Side-chain replacements in a minibinder against a SpoIIAA-like protein

The target is a SpoIIAA-like protein from Boseongicola, or possibly one domain of it: MFTLDCDAGGFVRLNIGGKIDEAEMKAGLEEFLKIVQAADKTDFLYTIKDFEFPALQAIAVEFGYLPRLFASLPKIGKVAVVADQVWLRKAADIEGMLIPGLTIETFPPDAEDDAKAWLTGTA

The starting minibinder is: SISDEEFLEAFAELLENNPGFFFEFGRRVRELGISEDEILEIVEEALEENGEADKAEVFRELLRRLLQ

Co-folded model of the target and the binder:
Amino acid sequence: MFTLDCDAGGFVRLNIGGKIDEAEMKAGLEEFLKIVQAADKTDFLYTIKDFEFPALQAIAVEFGYLPRLFASLPKIGKVAVVADQVWLRKAADIEGMLIPGLTIETFPPDAEDDAKAWLTGTA
Amino acid sequence: SISDEEFLEAFAELLENNPGFFFEFGRRVRELGISEDEILEIVEEALEENGEADKAEVFRELLRRLLQ
């Protein structure tokens, strides 16, 4: 699953889970880019549950999007990552250290309210 | 489906088409003191939790190319 919803709190919820195939990867990344380009700055809440490692062909689809994704970084605001798996939170923390200008915070699965509070400016 | 070799070739094309970006990415990793072993451990943990441990060598090679 790779779907996006606009939240009433003014951020975009990005729902990630299960085993993402080629078609889902393409559709999700195209929708992400559409939403990011439509505003000056967009905050995201990533909710990741039961994520399964994707097939190599789905990952290879993402390779084709990376240049456009990196070009969009100035339009990406705060990114809160709520993930049930420890390795995902570790990976997101490293990503935030490696990409200048990217503001990421990670949260365990029972801390979604803390993630929303962080996104909406109480931090 | 895609073979391991085809996957690594797709990654090689990404690197070839974006050399300055990935050079700076590798430099940033070294500057921050993030070890290749730390990244490999996360990747191997992910693969093991998902029953994909047989792909560890593919991702070790991908990471080696990314961080050279």

All structures and effects described here come from computation, not from experiment.

What do Phe7Val and Phe25Val do to the starting binder?

Prediction: The variant is far less likely to bind, by the model. Originally, Phe7 rests on target Leu56, Ile59 and Phe63, and Phe25 on target Leu98. With both rings gone, no reliable complex emerges. Valine may be too short, though neither replacement can be blamed alone.

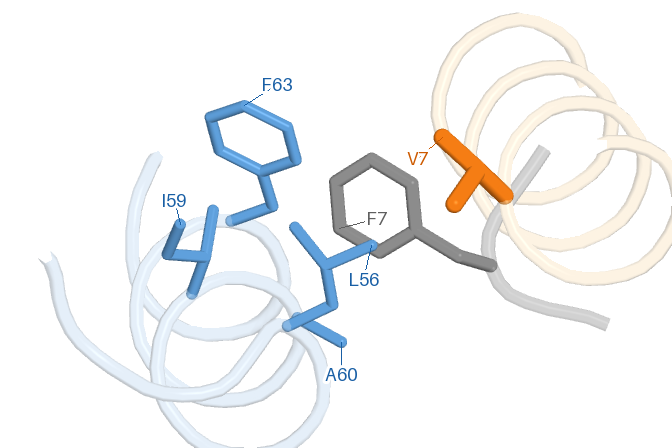
Phe7Val near target Leu56, Ile59 and Phe63, with the old side chain gray, the new one orange and target residues blue. These views use one predicted model apiece and draw its polar contacts as dashes; the text goes by what most predictions agree on, which may be fewer bonds.

How does Ile2Met, in the binder's opening loop, fare?

Prediction: It is favored by the calculation. Isoleucine touches target Leu56 and Gln57, whereas methionine lies against Gln57 and Ala60, probably helped by its longer, flexible chain. This variant becomes the template, the design on which further replacements are made.

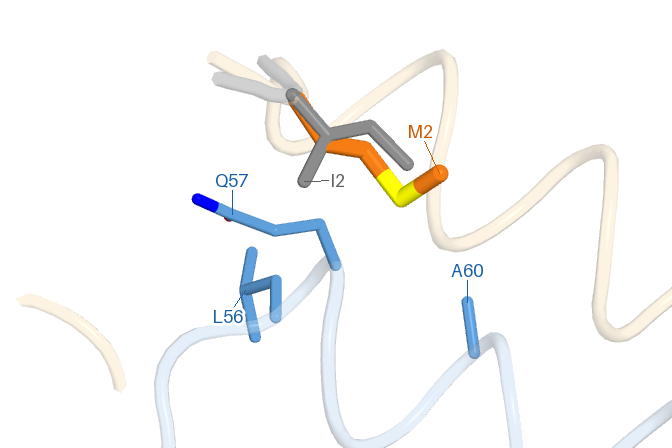
Ile2Met beside target Leu56, Gln57 and Ala60.

What follows from Phe21Arg with Ile34Tyr?

Prediction: The pair comes out far behind and is dropped. In the template, Phe21 in helix 2 meets target Phe70, and loop residue Ile34 meets target Met97 and Leu98. The variant has no dependable placement. A charge or a bulky ring could each disturb these nonpolar contacts.

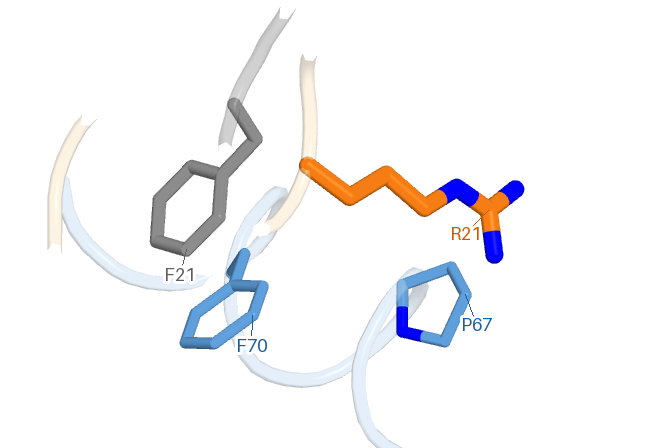
Phe21Arg near target Pro67 and Phe70, with the variant overlaid on the earlier pose.

What about Asn50Asp, in helix 3?

Prediction: The calculation strongly disfavors it, finding no convincing binding mode. The template's Asn50 touches target Glu52 and Phe53 and hydrogen-bonds to the Phe53 backbone. Aspartate is similar in shape, but cannot donate a side-chain hydrogen bond and may be repelled by the target's Glu52.

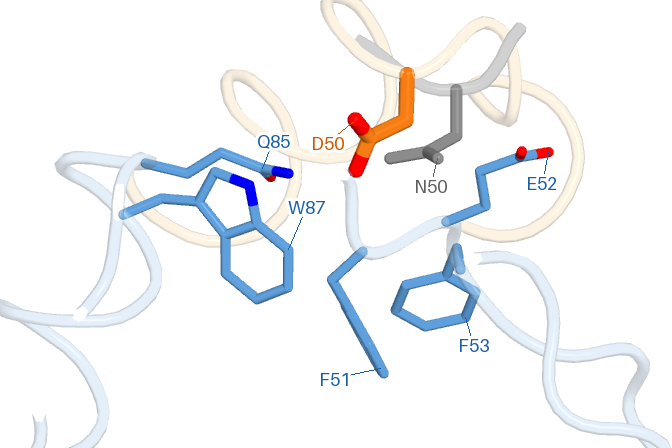
Asn50Asp near target Glu52 and Phe53, with the variant overlaid on the earlier pose.

How does the binder respond to Phe7Leu?

Prediction: It is far less likely to bind than the template, and the model cannot place it with confidence. Leucine is also hydrophobic, so the helix 1 contact with target Leu56, Ile59 and Phe63 seems to need the ring's size or flat shape.

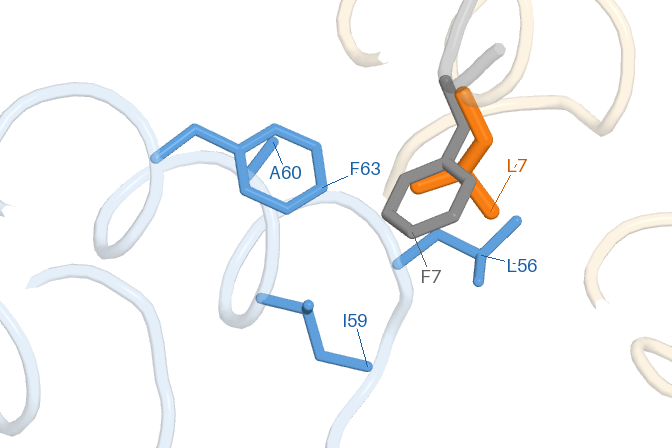
Phe7Leu near target Leu56, Ile59 and Phe63, with the variant overlaid on the earlier pose.

What is the effect of Met2Gln?

Prediction: Binding is predicted to be weaker, so methionine stays. Met2 lies on target Gln57 and Ala60, while glutamine keeps no lasting contact, perhaps because its polar tip prefers water. Other contacts shift too, including loss of the hydrogen bond from binder Arg28 to the target's Met97 backbone.

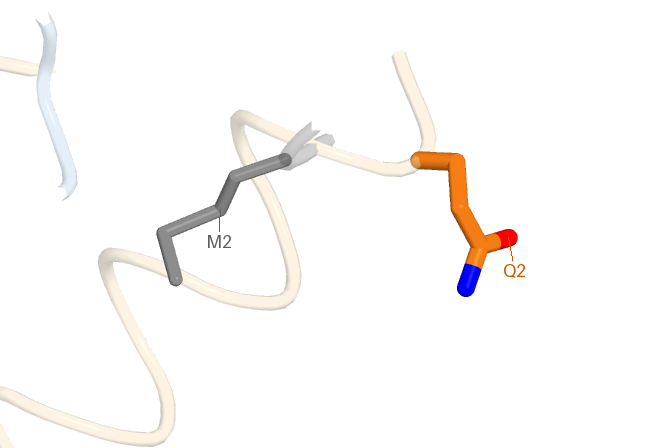
Met2Gln, with the old binder overlaid on the new pose and no target residue close enough to draw.

Where does Ala46Ser leave the design?

Prediction: It falls far behind the template, with no trustworthy complex. Ala46, in helix 3, sits against target Phe53 and Trp87. The space by these rings may be too tight or too nonpolar for an added hydroxyl.

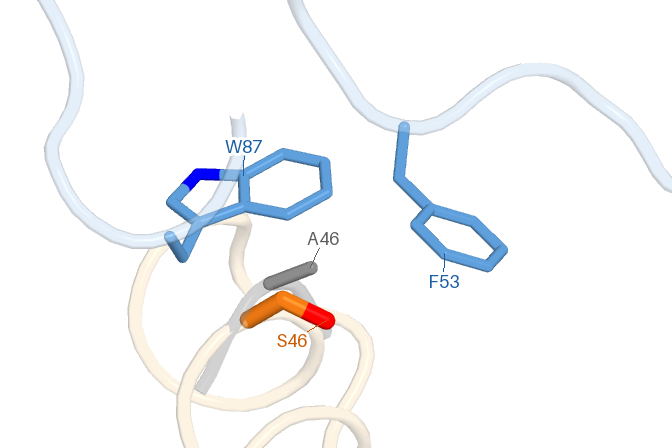
Ala46Ser beside target Phe53 and Trp87.

What happens with Asn50Ser?

Prediction: This variant comes out ahead and becomes the template. Serine keeps asparagine's contact and backbone hydrogen bond with target Phe53 but no longer touches target Glu52. Binder Glu49 also gains a hydrogen bond to target Gln85. A small, neutral donor seems to fit here, consistent with aspartate's poor result.

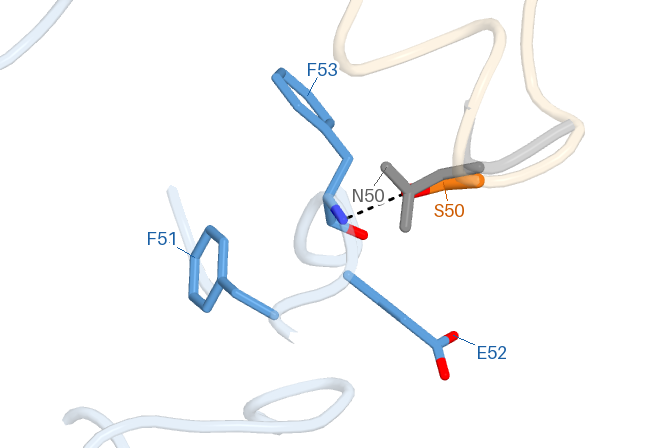
Asn50Ser beside target Glu52 and Phe53.

How do Ile42Phe and Ser50Thr fare together?

Prediction: The model makes them less likely to bind, and neither is kept. Phe42 adds target Ala91 to isoleucine's partners, Trp87, Lys90 and Ile94. Thr50 touches target Phe53 and Trp87 but lacks serine's backbone hydrogen bond, and binder Glu49 loses its bond to target Gln85. The extra bulk may displace helix 3, though either replacement could be responsible.

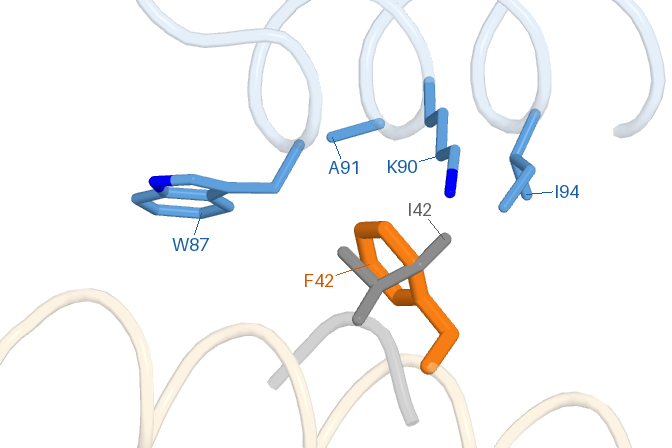
Ile42Phe among target Trp87, Lys90, Ala91 and Ile94.

What does Glu49Ile do?

Prediction: The calculation finds little difference, and the template stands. Glu49 hydrogen-bonds to target Gln85 and Trp87, which isoleucine only grazes. These bonds appear dispensable, perhaps because water can satisfy the same groups.

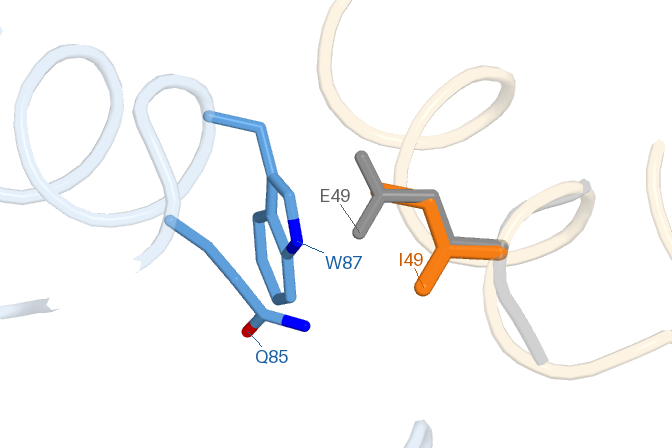
Glu49Ile near target Gln85 and Trp87.

What comes of Phe25Met with Val29Arg, both in helix 2?

Prediction: The variant comes out about level and is not adopted. Both original residues rest on target Leu98. Methionine preserves that contact, while arginine hardly makes it. Binder Phe21 and Phe22 pick up target Ile99 and Phe70, respectively, which may compensate.

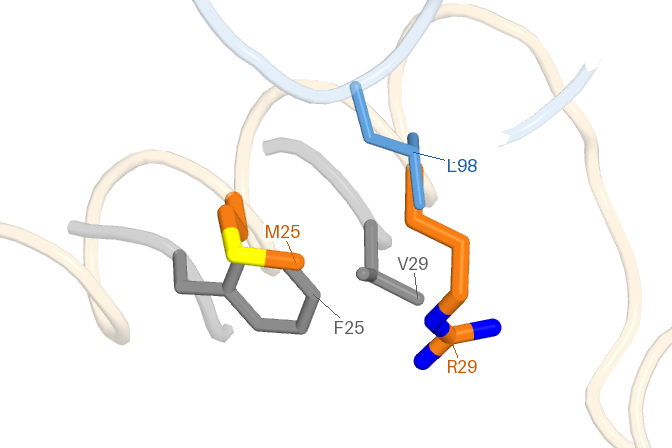
Phe25Met and Val29Arg beside target Leu98.

How does Phe21Met compare with the template?

Prediction: It is predicted to bind more tightly and is carried forward. Phenylalanine touches only target Phe70, whereas methionine reaches Leu66, Pro67 and Phe70, and binder Phe22 also meets Phe70. A flexible nonpolar chain probably follows this surface better than a rigid ring.

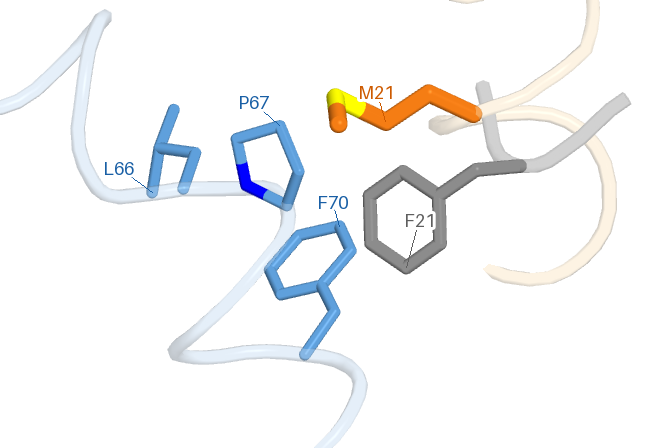
Phe21Met against target Leu66, Pro67 and Phe70.

What is the result of Leu62Gln, in helix 4?

Prediction: It is heavily disfavored, and the model settles on no reliable arrangement. Leu62 only brushes target Phe63, so direct contact does not explain the size of the effect. The leucine may instead support the binder's own hydrophobic core.

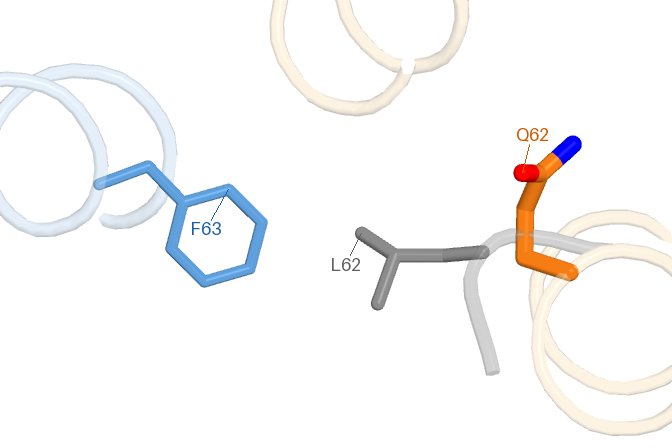
Leu62Gln near target Phe63.

What about Asp4Pro and Ala10Val, in helix 1?

Prediction: The variant is about as likely to bind as the template, which is retained. Pro4 rests on target Leu56, which aspartate scarcely reaches, and Val10 touches target Phe63 as alanine does. Binder Leu14 and Leu62 gain contacts too, but the added packing brings no clear benefit.

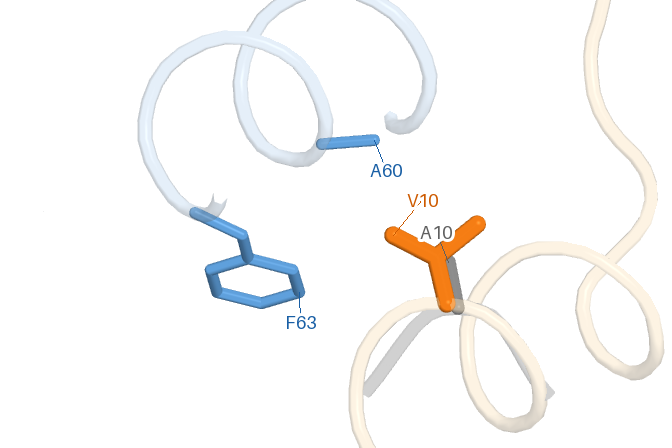
Ala10Val beside target Ala60 and Phe63.

How does the design respond to Ile42Val with Ala46Gly?

Prediction: The pair is favored by the calculation and enters the template. Val42 keeps isoleucine's contacts with target Trp87, Lys90, Ala91 and Ile94, while Gly46 largely gives up alanine's with Phe53 and Trp87. Elsewhere, binder Leu14 gains target Pro67 and binder Ile34 gains target Met97. Less bulk may let helix 3 settle better, which fits the results for Ser46 and Phe42, but neither replacement earns the credit alone.

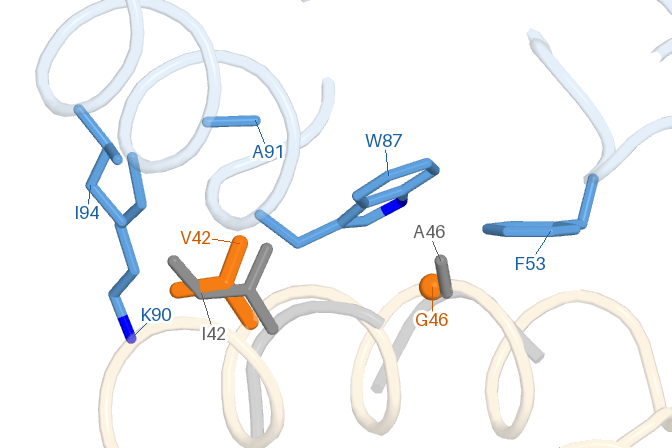
Ile42Val and Ala46Gly facing target Phe53, Trp87, Lys90, Ala91 and Ile94.

What follows from combining Phe7Leu and Leu14Val?

Prediction: The variant is predicted to bind much more weakly and is set aside. Position 7 trades target Leu56 and Ile59 for Ala60, keeping Phe63. Position 14 keeps Phe63 but loses target Pro67. Given its earlier result alone, Phe7Leu probably accounts for much of the drop.

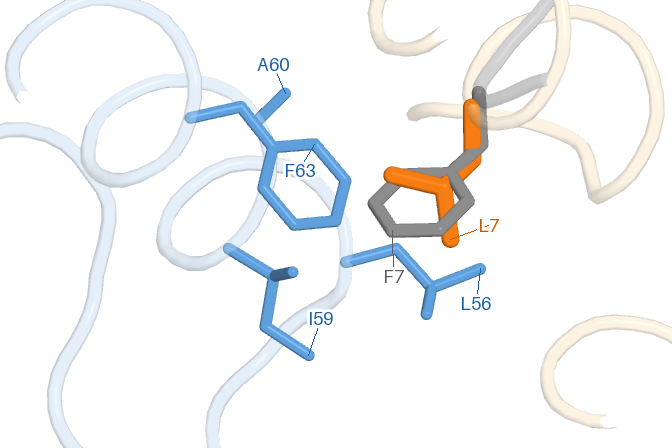
Phe7Leu near target Leu56, Ile59, Ala60 and Phe63.

What is the effect of Lys55Gln, in helix 4?

Prediction: The calculation is essentially indifferent, and lysine stays. Lys55 leans on target Leu56, while glutamine makes only glancing contact. Neither that packing nor the positive charge seems to matter much.

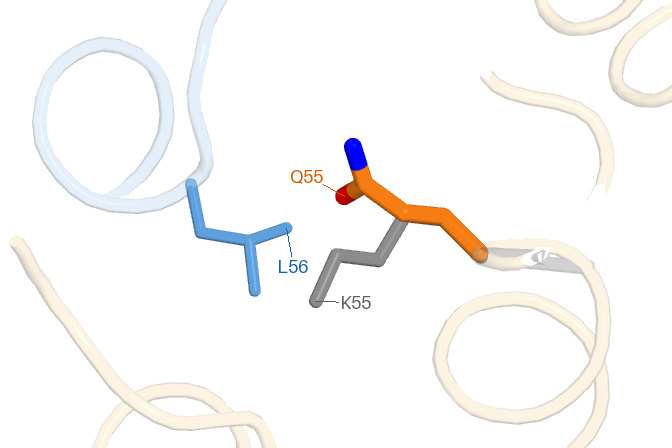
Lys55Gln beside target Leu56.

How does Leu14Val fare by itself?

Prediction: It comes out behind the template, though by less than when paired with Phe7Leu. Leucine spans target Phe63 and Pro67, but valine reaches only Phe63. Binder Asn18 takes up Pro67, apparently without making good the loss. Valine's shorter reach and lower helix preference could both contribute.

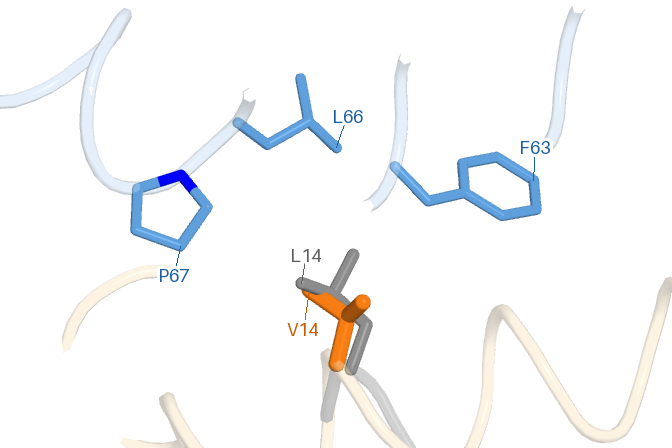
Leu14Val near target Phe63, Leu66 and Pro67.

The best design carries Ile2Met, Phe21Met, Ile42Val, Ala46Gly and Asn50Ser. It has a confidently modelled interface and is far more likely to bind than the start, by the model: SMSDEEFLEAFAELLENNPGMFFEFGRRVRELGISEDEILEVVEEGLEESGEADKAEVFRELLRRLLQ

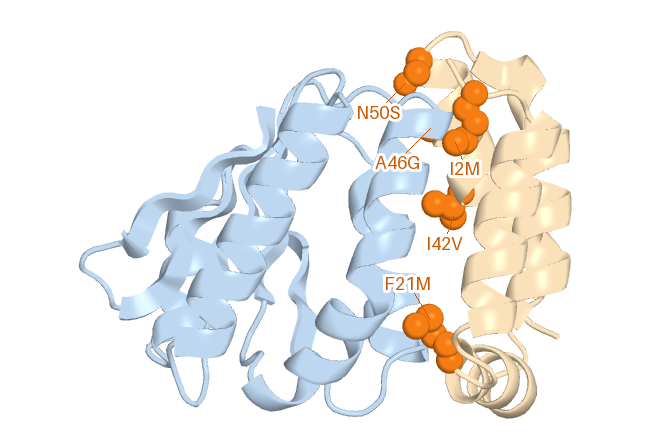
The final complex, with the target pale blue, the binder pale orange and side chains that differ from the start as orange spheres.

What does this target want from a binder?

The predictions favor broad nonpolar coverage of its helices. On the binder, that means an aromatic ring at 7 against target Leu56, Ile59 and Phe63, leucine at 14 spanning Phe63 and Pro67, and flexible methionines at 2 and 21, reaching Ala60 and the patch around Phe70. Binder Phe11 and Phe59 add to this packing but are untested.

Near target Phe53 and Trp87, the predictions favor small binder residues: valine at 42 together with glycine at 46, and serine at 50 to hydrogen-bond with the Phe53 backbone. Binder positions 49 and 55 appear more tolerant.

The calculation argues against shrinking binder residues 7 or 14, placing glutamine at 2 or 62, adding a hydroxyl at 46, or putting a negative charge at 50.